# Minibinder mutations against a betaproteobacterial phage tail protein

The target is a phage tail protein from Betaproteobacteria.

Target sequence: MSGVNSLPSERLAVAAVVAPGARAAGAGNSGWVDTALYSRLMGVISTGTLGASATVDAKWQSATDSSGTGAADIAAGQPTQIVKATGDNKQVVMNLDVNRLPDRTKRFVRLVLTVGTATSDAGAIVFGVDPRHGPASDNDATTVAQVVSN

Starting binder: DDDDDDDDLDDLTEEELEQLMIAIAYLLFGPKIGADDDPDMMKFFAENPEMAKRAIAIAKAIMS

Here is the predicted structure of the unmutated complex.
């Protein structure tokens, strides 16, 4: 193994993932991201085929350290639940502005992806970015079901 | 010898940045969730060739 793999600009990194694949019902957590490293996180939830009557929920959590001490939900930035009837082959964007975190003592953040009812093809990527612009109010991509922000 | 790829994110609007993240996520995750032939994403790449080129380059860099 030689060299450090980094993106062409230091303003974008894959900071964490919720591993993609056939995910059994239950919560899947990304690793904890130290938001001191980024001005903004952009989570992208991706679905393939959901199981019968299945759901997919996502949220941000914050904690005081990289081990998740004091983990608590961040109420803002939760997308509307993805449901089987409309949720196959969708992407949802979750923006998190580090400057608007509700508790400044909890700078570590993760994405929690929860599959309900039945195994579903899903995953999430957390991108760390340096802010050039504020979050967009709308998104024109045809596969994007939602864009939400904190 | 000043090329324009040294500022990958500077020339993007917020909408374009989000589209780029969506495209990268599709390239990385689509095969693993059985969504690698999504016709809406294929249409997006065909209609936005410069964004597709950027997304492919970044996804390859992530996977390397």
């Amino acid at each position: 193994m030689s060299g450090v793999n980094s993106l062409p600009s230091e303003r974008l990194a894959v900071a964490a993932v919720v591993a993609p694949g056939a995910r059994a019902a239950g919560a899947g957590n990304s690793g904890w991201v130290d938001t001191a490293l980024y001005s903004r996180l952009m989570g992208v939830i991706s679905t393939g085929t959901l199981g019968a009557s299945a759901t997919v929920d996502a949220k941000w959590q914050s904690a005081t350290d990289s081990s998740g001490t004091g983990a608590a939900d961040i109420a803002a930035g939760q997308p509307t639940q993805i449901v089987k009837a409309t949720g196959d082959n969708k992407q949802v964007v979750m923006n998190l502005d580090v400057n608007r975190l509700p508790d400044r003592t909890k700078r570590f953040v993760r994405l929690v992806l929860t599959v309900g009812t039945a195994t579903s093809d899903a995953g999430a990527i957390v991108f760390g970015v340096d802010p050039r612009h504020g979050p967009a109010s709308d998104n024109d991509a045809t596969t994007v079901a939602q864009v939400v922000s904190n | 010898d000043d090329d324009d790829d040294d500022d990958d994110l500077d020339d993007l609007t917020e909408e374009e940045l989000e589209q780029l993240m969506i495209a990268i996520a599709y390239l990385l995750f689509g095969p693993k969730i059985g969504a690698d032939d999504d016709p809406d994403m294929m249409k997006f790449f065909a209609e936005n060739p410069e964004m597709a080129k950027r997304a492919i380059a970044i996804a390859k860099a992530i996977m390397s």

All structures and effects on binding described here come from computational prediction, not from measurement.

## Helix 1 and its neighboring loops

Step 1 mutates the binder with I24->M + S64->L, and predicted binding is much weaker. In helix 1, M24 keeps the isoleucine's contact with target F127 and also reaches target L12, while position 64 stays off the interface. Binder I58 loses target L12 and binder L9 loses target R11, so the longer side chain may disturb nearby packing. The starting design remains the baseline.

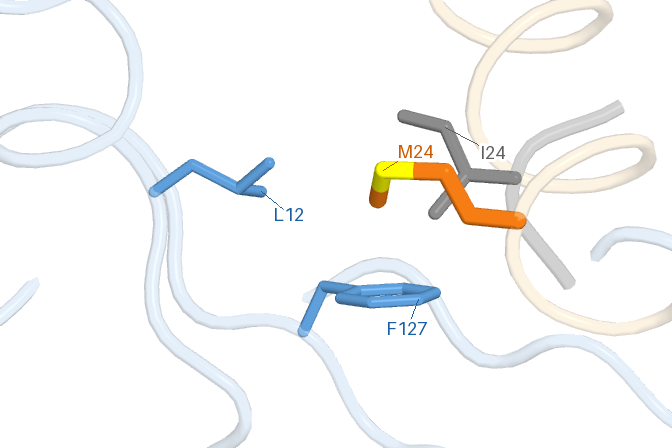
I24->M beside target L12 and F127, with the old side chain gray, the new one orange and target residues blue. In every panel, a dashed line is a polar contact in that particular model; the text follows the consensus of the predictions, so the two can differ.

Step 2, E14->D + L17->K, is computed to be unfavorable. D14 keeps the salt bridge to target R40 but no longer rests against target P135. L17 lay against target M42, which the lysine only grazes. A charged side chain probably suits this nonpolar spot poorly, though either mutation could be responsible.

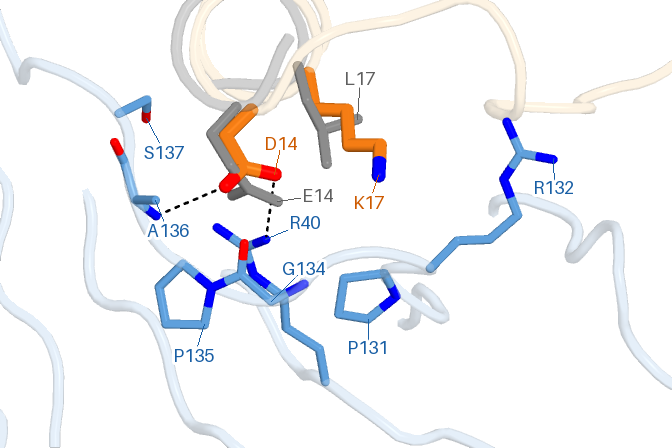
E14->D + L17->K with target R40, P131, R132 and P135.

With A25->W + A35->S in step 3, predicted binding is far weaker, and the binder cannot be placed reliably. A25 sits against target V44, where tryptophan may simply be too large. Loop residue A35 only brushes target T47 and N89.

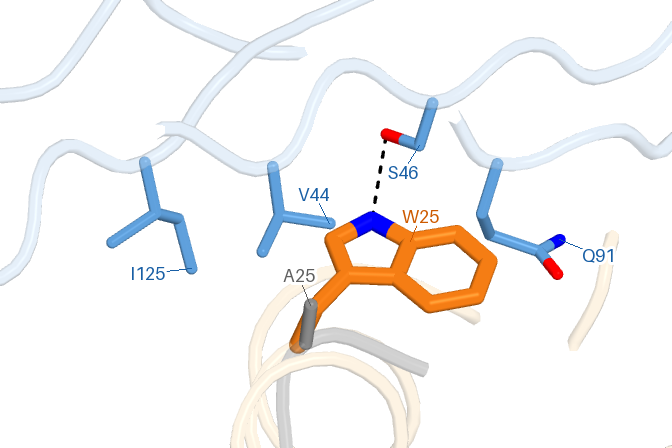
A25->W among target V44, S46, Q91 and I125.

Step 4 combines E18->K + M21->V + A25->V + D38->I and is computed to be strongly unfavorable, leaving no trustworthy binding geometry. E18 forms a salt bridge with target R40 and hydrogen bonds with target N95 and N139, so lysine would bring like charges together. Valine also shortens residue 21, which lies against target L12, M42 and F127. Neither explanation is tested alone.

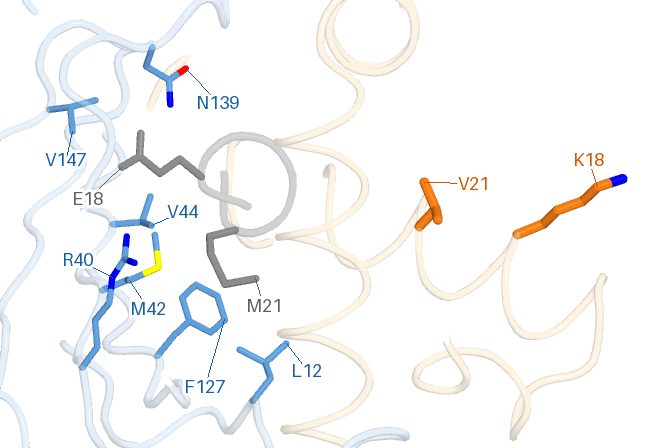
E18->K + M21->V laid onto the earlier design's pose, near target L12, R40, M42 and F127.

For step 5, D8->S + E14->T + K32->F + M41->S, predicted binding is much weaker. T14 gives up the salt bridge to target R40, and S41 in helix 2 loses target T143. These losses plausibly matter more than the other mutations: F32 meets target P20 as the lysine did, and S8 only skims target S9.

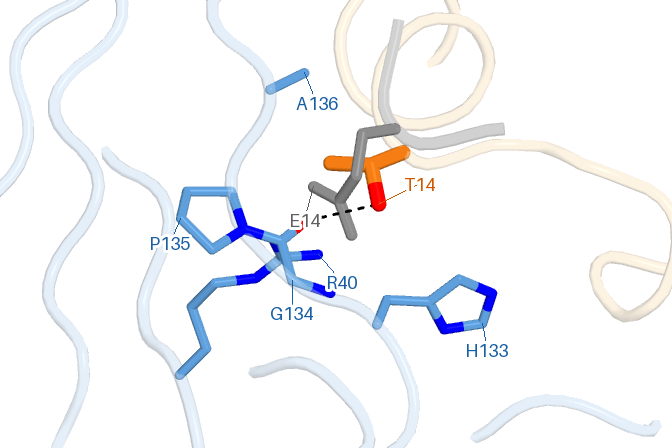
E14->T near target R40, H133 and P135.

Step 6, D10->E + I22->L + F29->H + K32->F, is computed to be unfavorable. The binder shifts on the target, and loop residue 10 loses its salt bridges to target R11 and R132. L22 stays against target Q91 and V93 but trades target V144 for V44. H29 keeps much of the phenylalanine's site but loses target V17, and its polar ring may fit this largely nonpolar surface less well.

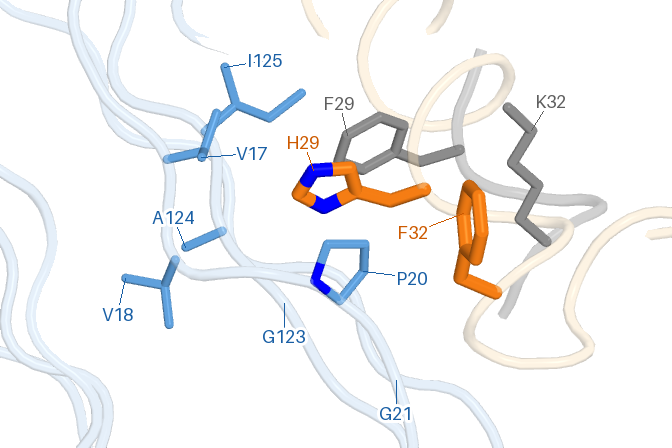
F29->H + K32->F with target V17, P20, G123, A124 and I125.

In step 7, E14->Q + I33->V + M41->F + I58->Y makes predicted binding far weaker, with the binder's placement uncertain. Glutamine removes the charge that pairs with target R40. Valine shortens a side chain that spans target P20, S46 to G48, D121 and A122. The aromatic rings add bulk where the binder meets target T143 and L12. Any of these could contribute.

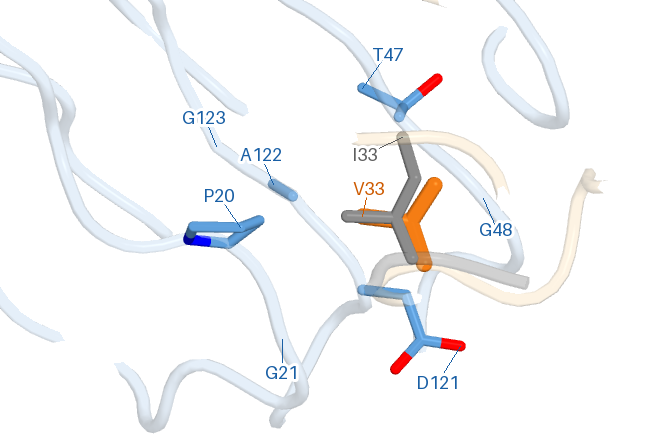
I33->V near target P20, T47, G48, D121 and A122.

Step 8 introduces D8->F + F29->M, and predicted binding is essentially unchanged. Position 8 has no lasting target contact in either form. M29 keeps target P20 and G123 to I125, exchanging target V17 for S46, which suggests that a flexible hydrophobic chain can stand in for the ring. The baseline stays the same.

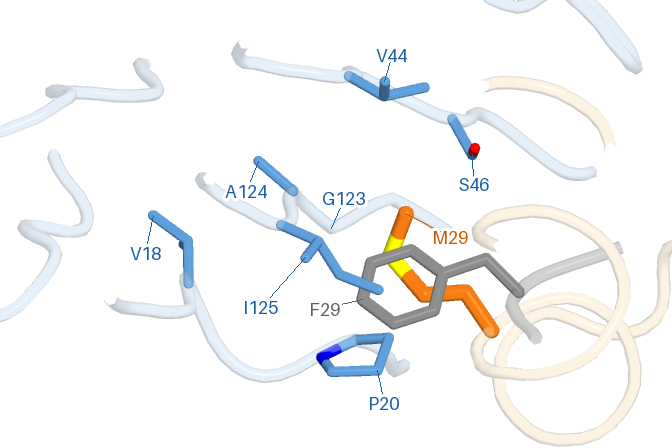
F29->M with target P20, S46, G123, A124 and I125.

Step 9, D7->Q + L12->F + L28->E + F29->R, is computed to be strongly unfavorable and gives no dependable complex. Binder positions 7 and 12 start without steady target contacts, but L28 and F29 both cover target I125. Burying charges against that hydrophobic side chain is a likely cost.

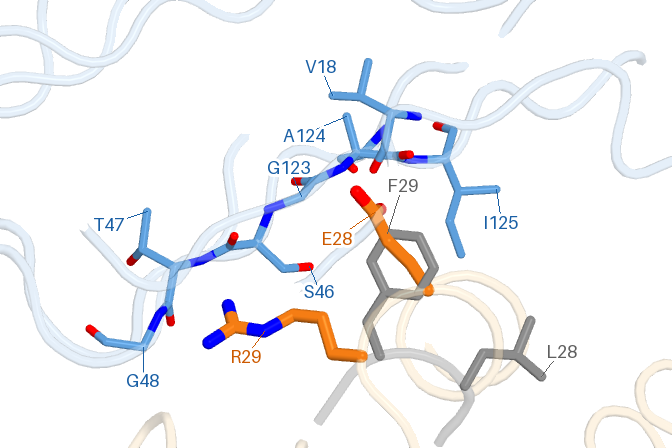
F29->R + L28->E laid onto the earlier design's pose, near target V44, G123, A124 and I125.

## The N-terminal loop and helix 2

Predicted binding is weaker in step 10, with D7->E + D40->V. E7 reaches target P8, and V40 in helix 2 adds target T142 to its contact with T143. Meanwhile binder L17 loses target M42, and binder L9 moves from target R11 to L12. New contacts at the edge apparently fail to make up for changes elsewhere.

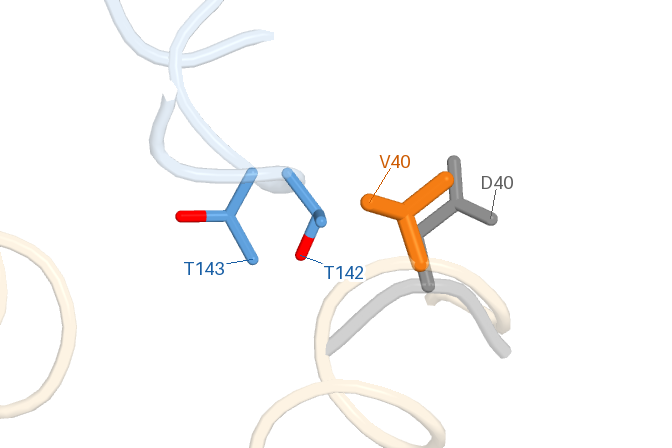
D40->V beside target T142 and T143.

Step 11, L9->I + A23->M, is computed to be favorable. I9 lies against target R11 as the leucine did, and position 23 makes no steady target contact before or after. The gains appear elsewhere: binder L17, F44 and I58 reach target P131, A141 and L7, respectively. The mutated residues' own contacts do not explain the result. Both mutations enter the baseline.

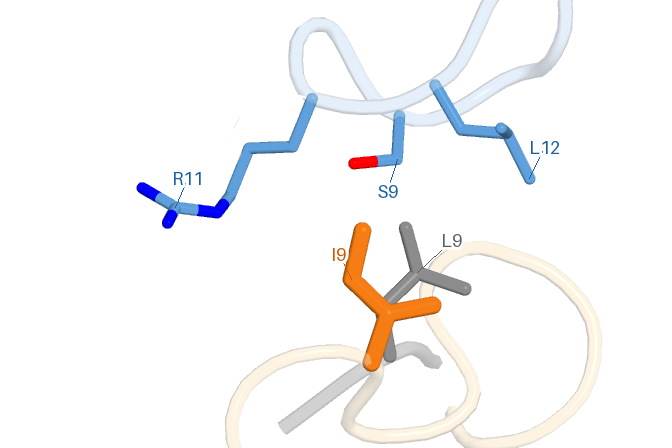
L9->I with target S9, R11 and L12.

## Helix 1, the loop after it and helix 3

With M21->L + I33->L + A35->M + A61->M in step 12, predicted binding is stronger. L21 keeps target L12, M42 and F127. L33 gives up target T47 and G48 and gains target G21, while M35 covers T47, G48 and N89, a patch the alanine scarcely reached. M61 in helix 3 newly meets target L7. Broader coverage may account for the gain, but no mutation is isolated. All four carry forward.

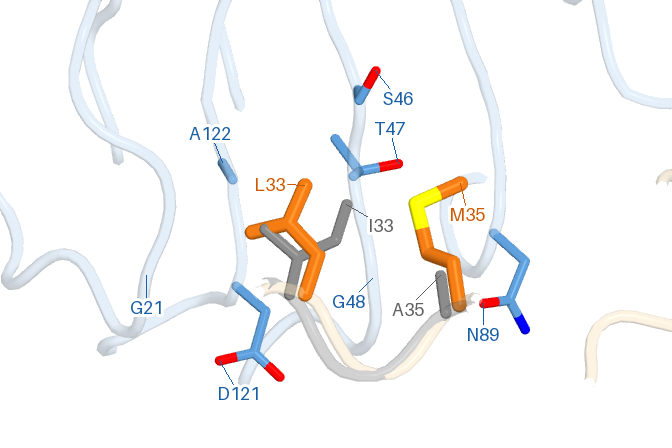
I33->L + A35->M among target G21, S46, T47, G48, N89, D121 and A122.

Step 13, I9->A + F29->H + D38->E + I62->A, is computed to be unfavorable. The alanines lose target R11 and V14, respectively, and H29 loses target V17 and G123. E38 adds a hydrogen bond to target N89, which seems too little to offset the lost packing.

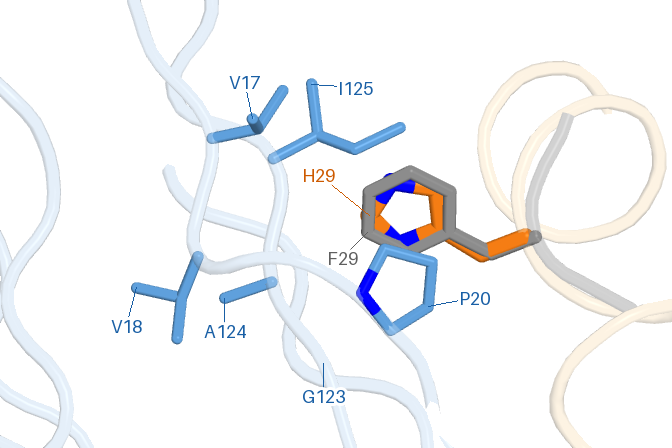
F29->H near target V17, P20, G123, A124 and I125.

D36->E + A57->K, in step 14, is computed to be about neutral. Neither the loop position nor the helix 3 position engages the target steadily, before or after, which fits the lack of effect. The baseline is retained.

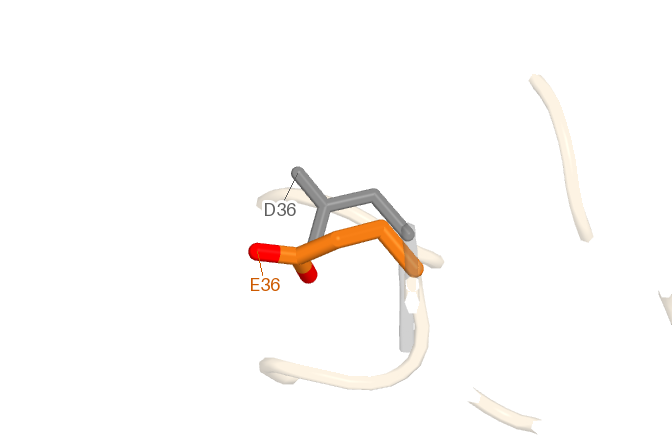
D36->E, with no target residue close enough to be drawn.

Step 15 tries D8->N + L12->R + L17->V + F29->Y, and predicted binding is much weaker, with no reliable placement of the binder. Valine shortens the side chain facing target M42. Tyrosine adds a hydroxyl that may find no room or partner around target P20 and G123 to I125. The two loop mutations replace residues without steady target contacts, but cannot be ruled out.

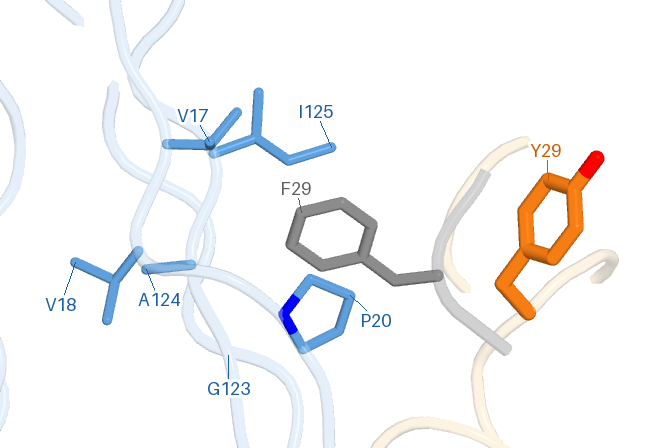
F29->Y laid onto the earlier design's pose, near target V17, P20, G123, A124 and I125.

In step 16, D5->E + A25->T + K43->A + M51->I is computed to be favorable. Only position 25 holds a steady target contact: threonine keeps target V44 and adds I125, perhaps filling a small gap. Elsewhere, binder I9 gains target L12 and binder D40 gains target T142, while binder M35 loses target T47. The similarly sized valine was in the much weaker step 4 variant, so size alone is no assurance, and the other mutations may contribute. This variant becomes the baseline.

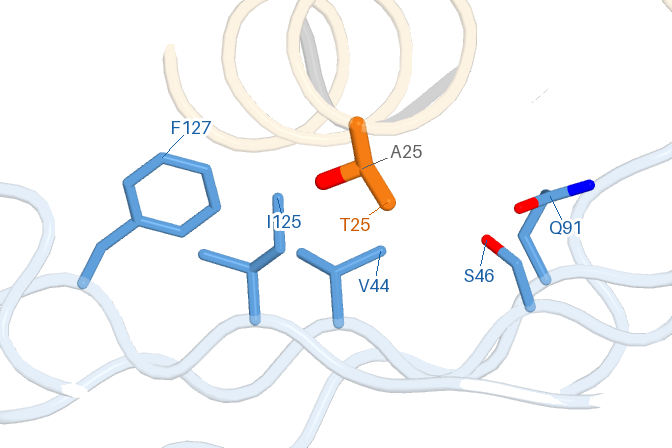
A25->T with target V44, S46, Q91, I125 and F127.

Step 17, E15->M + E18->L + I24->V + M61->I, leaves predicted binding about the same. M15 keeps target N139 and removes a like charge near target D138. In this baseline E18 hydrogen-bonds to target S137 and touches target V147; leucine trades the bond for contact with target V93 and N139. V24 still meets target F127, and position 61 has no steady contact in either form. Gains and losses may cancel, and the mutations are not kept.

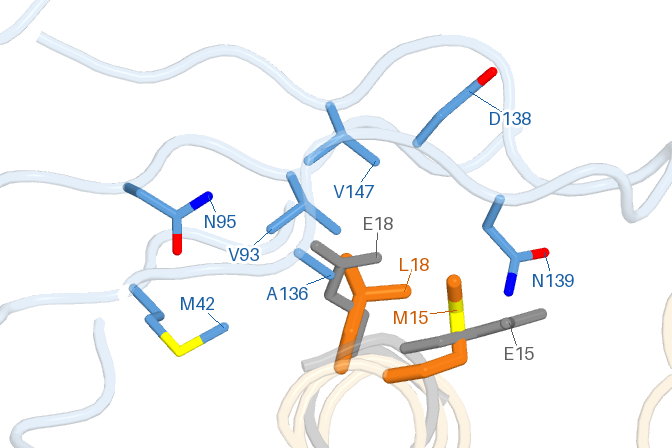
E18->L + E15->M near target V93, D138, N139 and V147.

For L17->Y + E18->S + L21->V + I62->F in step 18, predicted binding is weaker. Y17 adds target V129, V21 adds target V44, and F62 settles against target V14. However, S18 loses target S137 and V147, and binder D10, D38 and D40 lose contact with target R132, N89 and T142, respectively. These losses may outweigh the added hydrophobic contact.

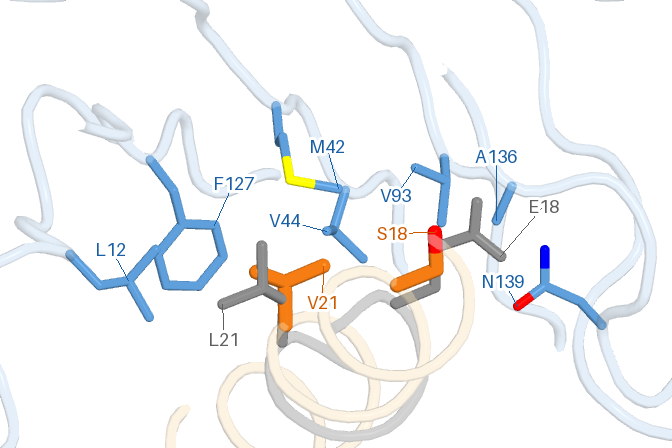
L21->V + E18->S among target L12, M42, V44, V93, F127 and N139.

## The resulting interface

The best design is the baseline from step 16, which carries the mutations of steps 11, 12 and 16. Its predicted binding is much stronger than that of the starting binder, and its interface is modelled with confidence.

Final binder: DDDDEDDDIDDLTEEELEQLLIMITYLLFGPKLGMDDDPDMMAFFAENPEIAKRAIAIAKMIMS

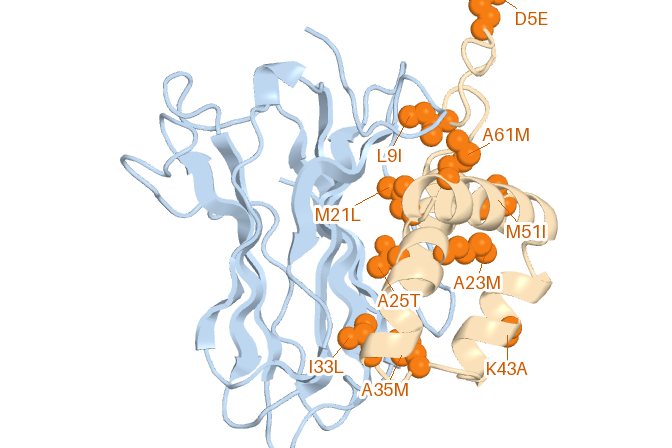
The whole final complex, with the target pale blue, the binder pale orange and side chains that differ from the start as orange spheres.

## What the target wants from a binder

The predictions favor a mostly hydrophobic face of helix 1 laid across the target's strands. Because every step changes several residues, the preferences at single positions are inferences.

At the center, they favor leucine at binder position 17 against target M42, and leucine or methionine at 21 against target L12, M42 and F127. I22 covers target Q91, V93 and V144, isoleucine or valine at 24 meets target F127, and L28 meets target I125. Position 25 suits a small residue, with threonine in the best design. Position 29 takes phenylalanine or methionine against target P20 and G123 to I125. Beyond it, L33 and M35 extend the coverage toward target D121, A122, G48 and N89.

At the rim, the predictions favor keeping D10 and E14 paired with target R11 and R40, with I9 against target R11 and L12. Position 18 accepts glutamate or leucine, both long enough to reach target V147. D38 hydrogen-bonds to target N89, and helix 2 rests against target A141 to V144.

The predictions argue against charges at binder positions 17, 28 and 29, histidine or tyrosine at 29, tryptophan at 25, methionine at 24, and lysine or serine at 18. Shortening 17, 21 or 33 to valine, or replacing E14, also appears only in variants with weaker predicted binding. Extra contacts are no guide by themselves, since they often come with losses elsewhere on the interface.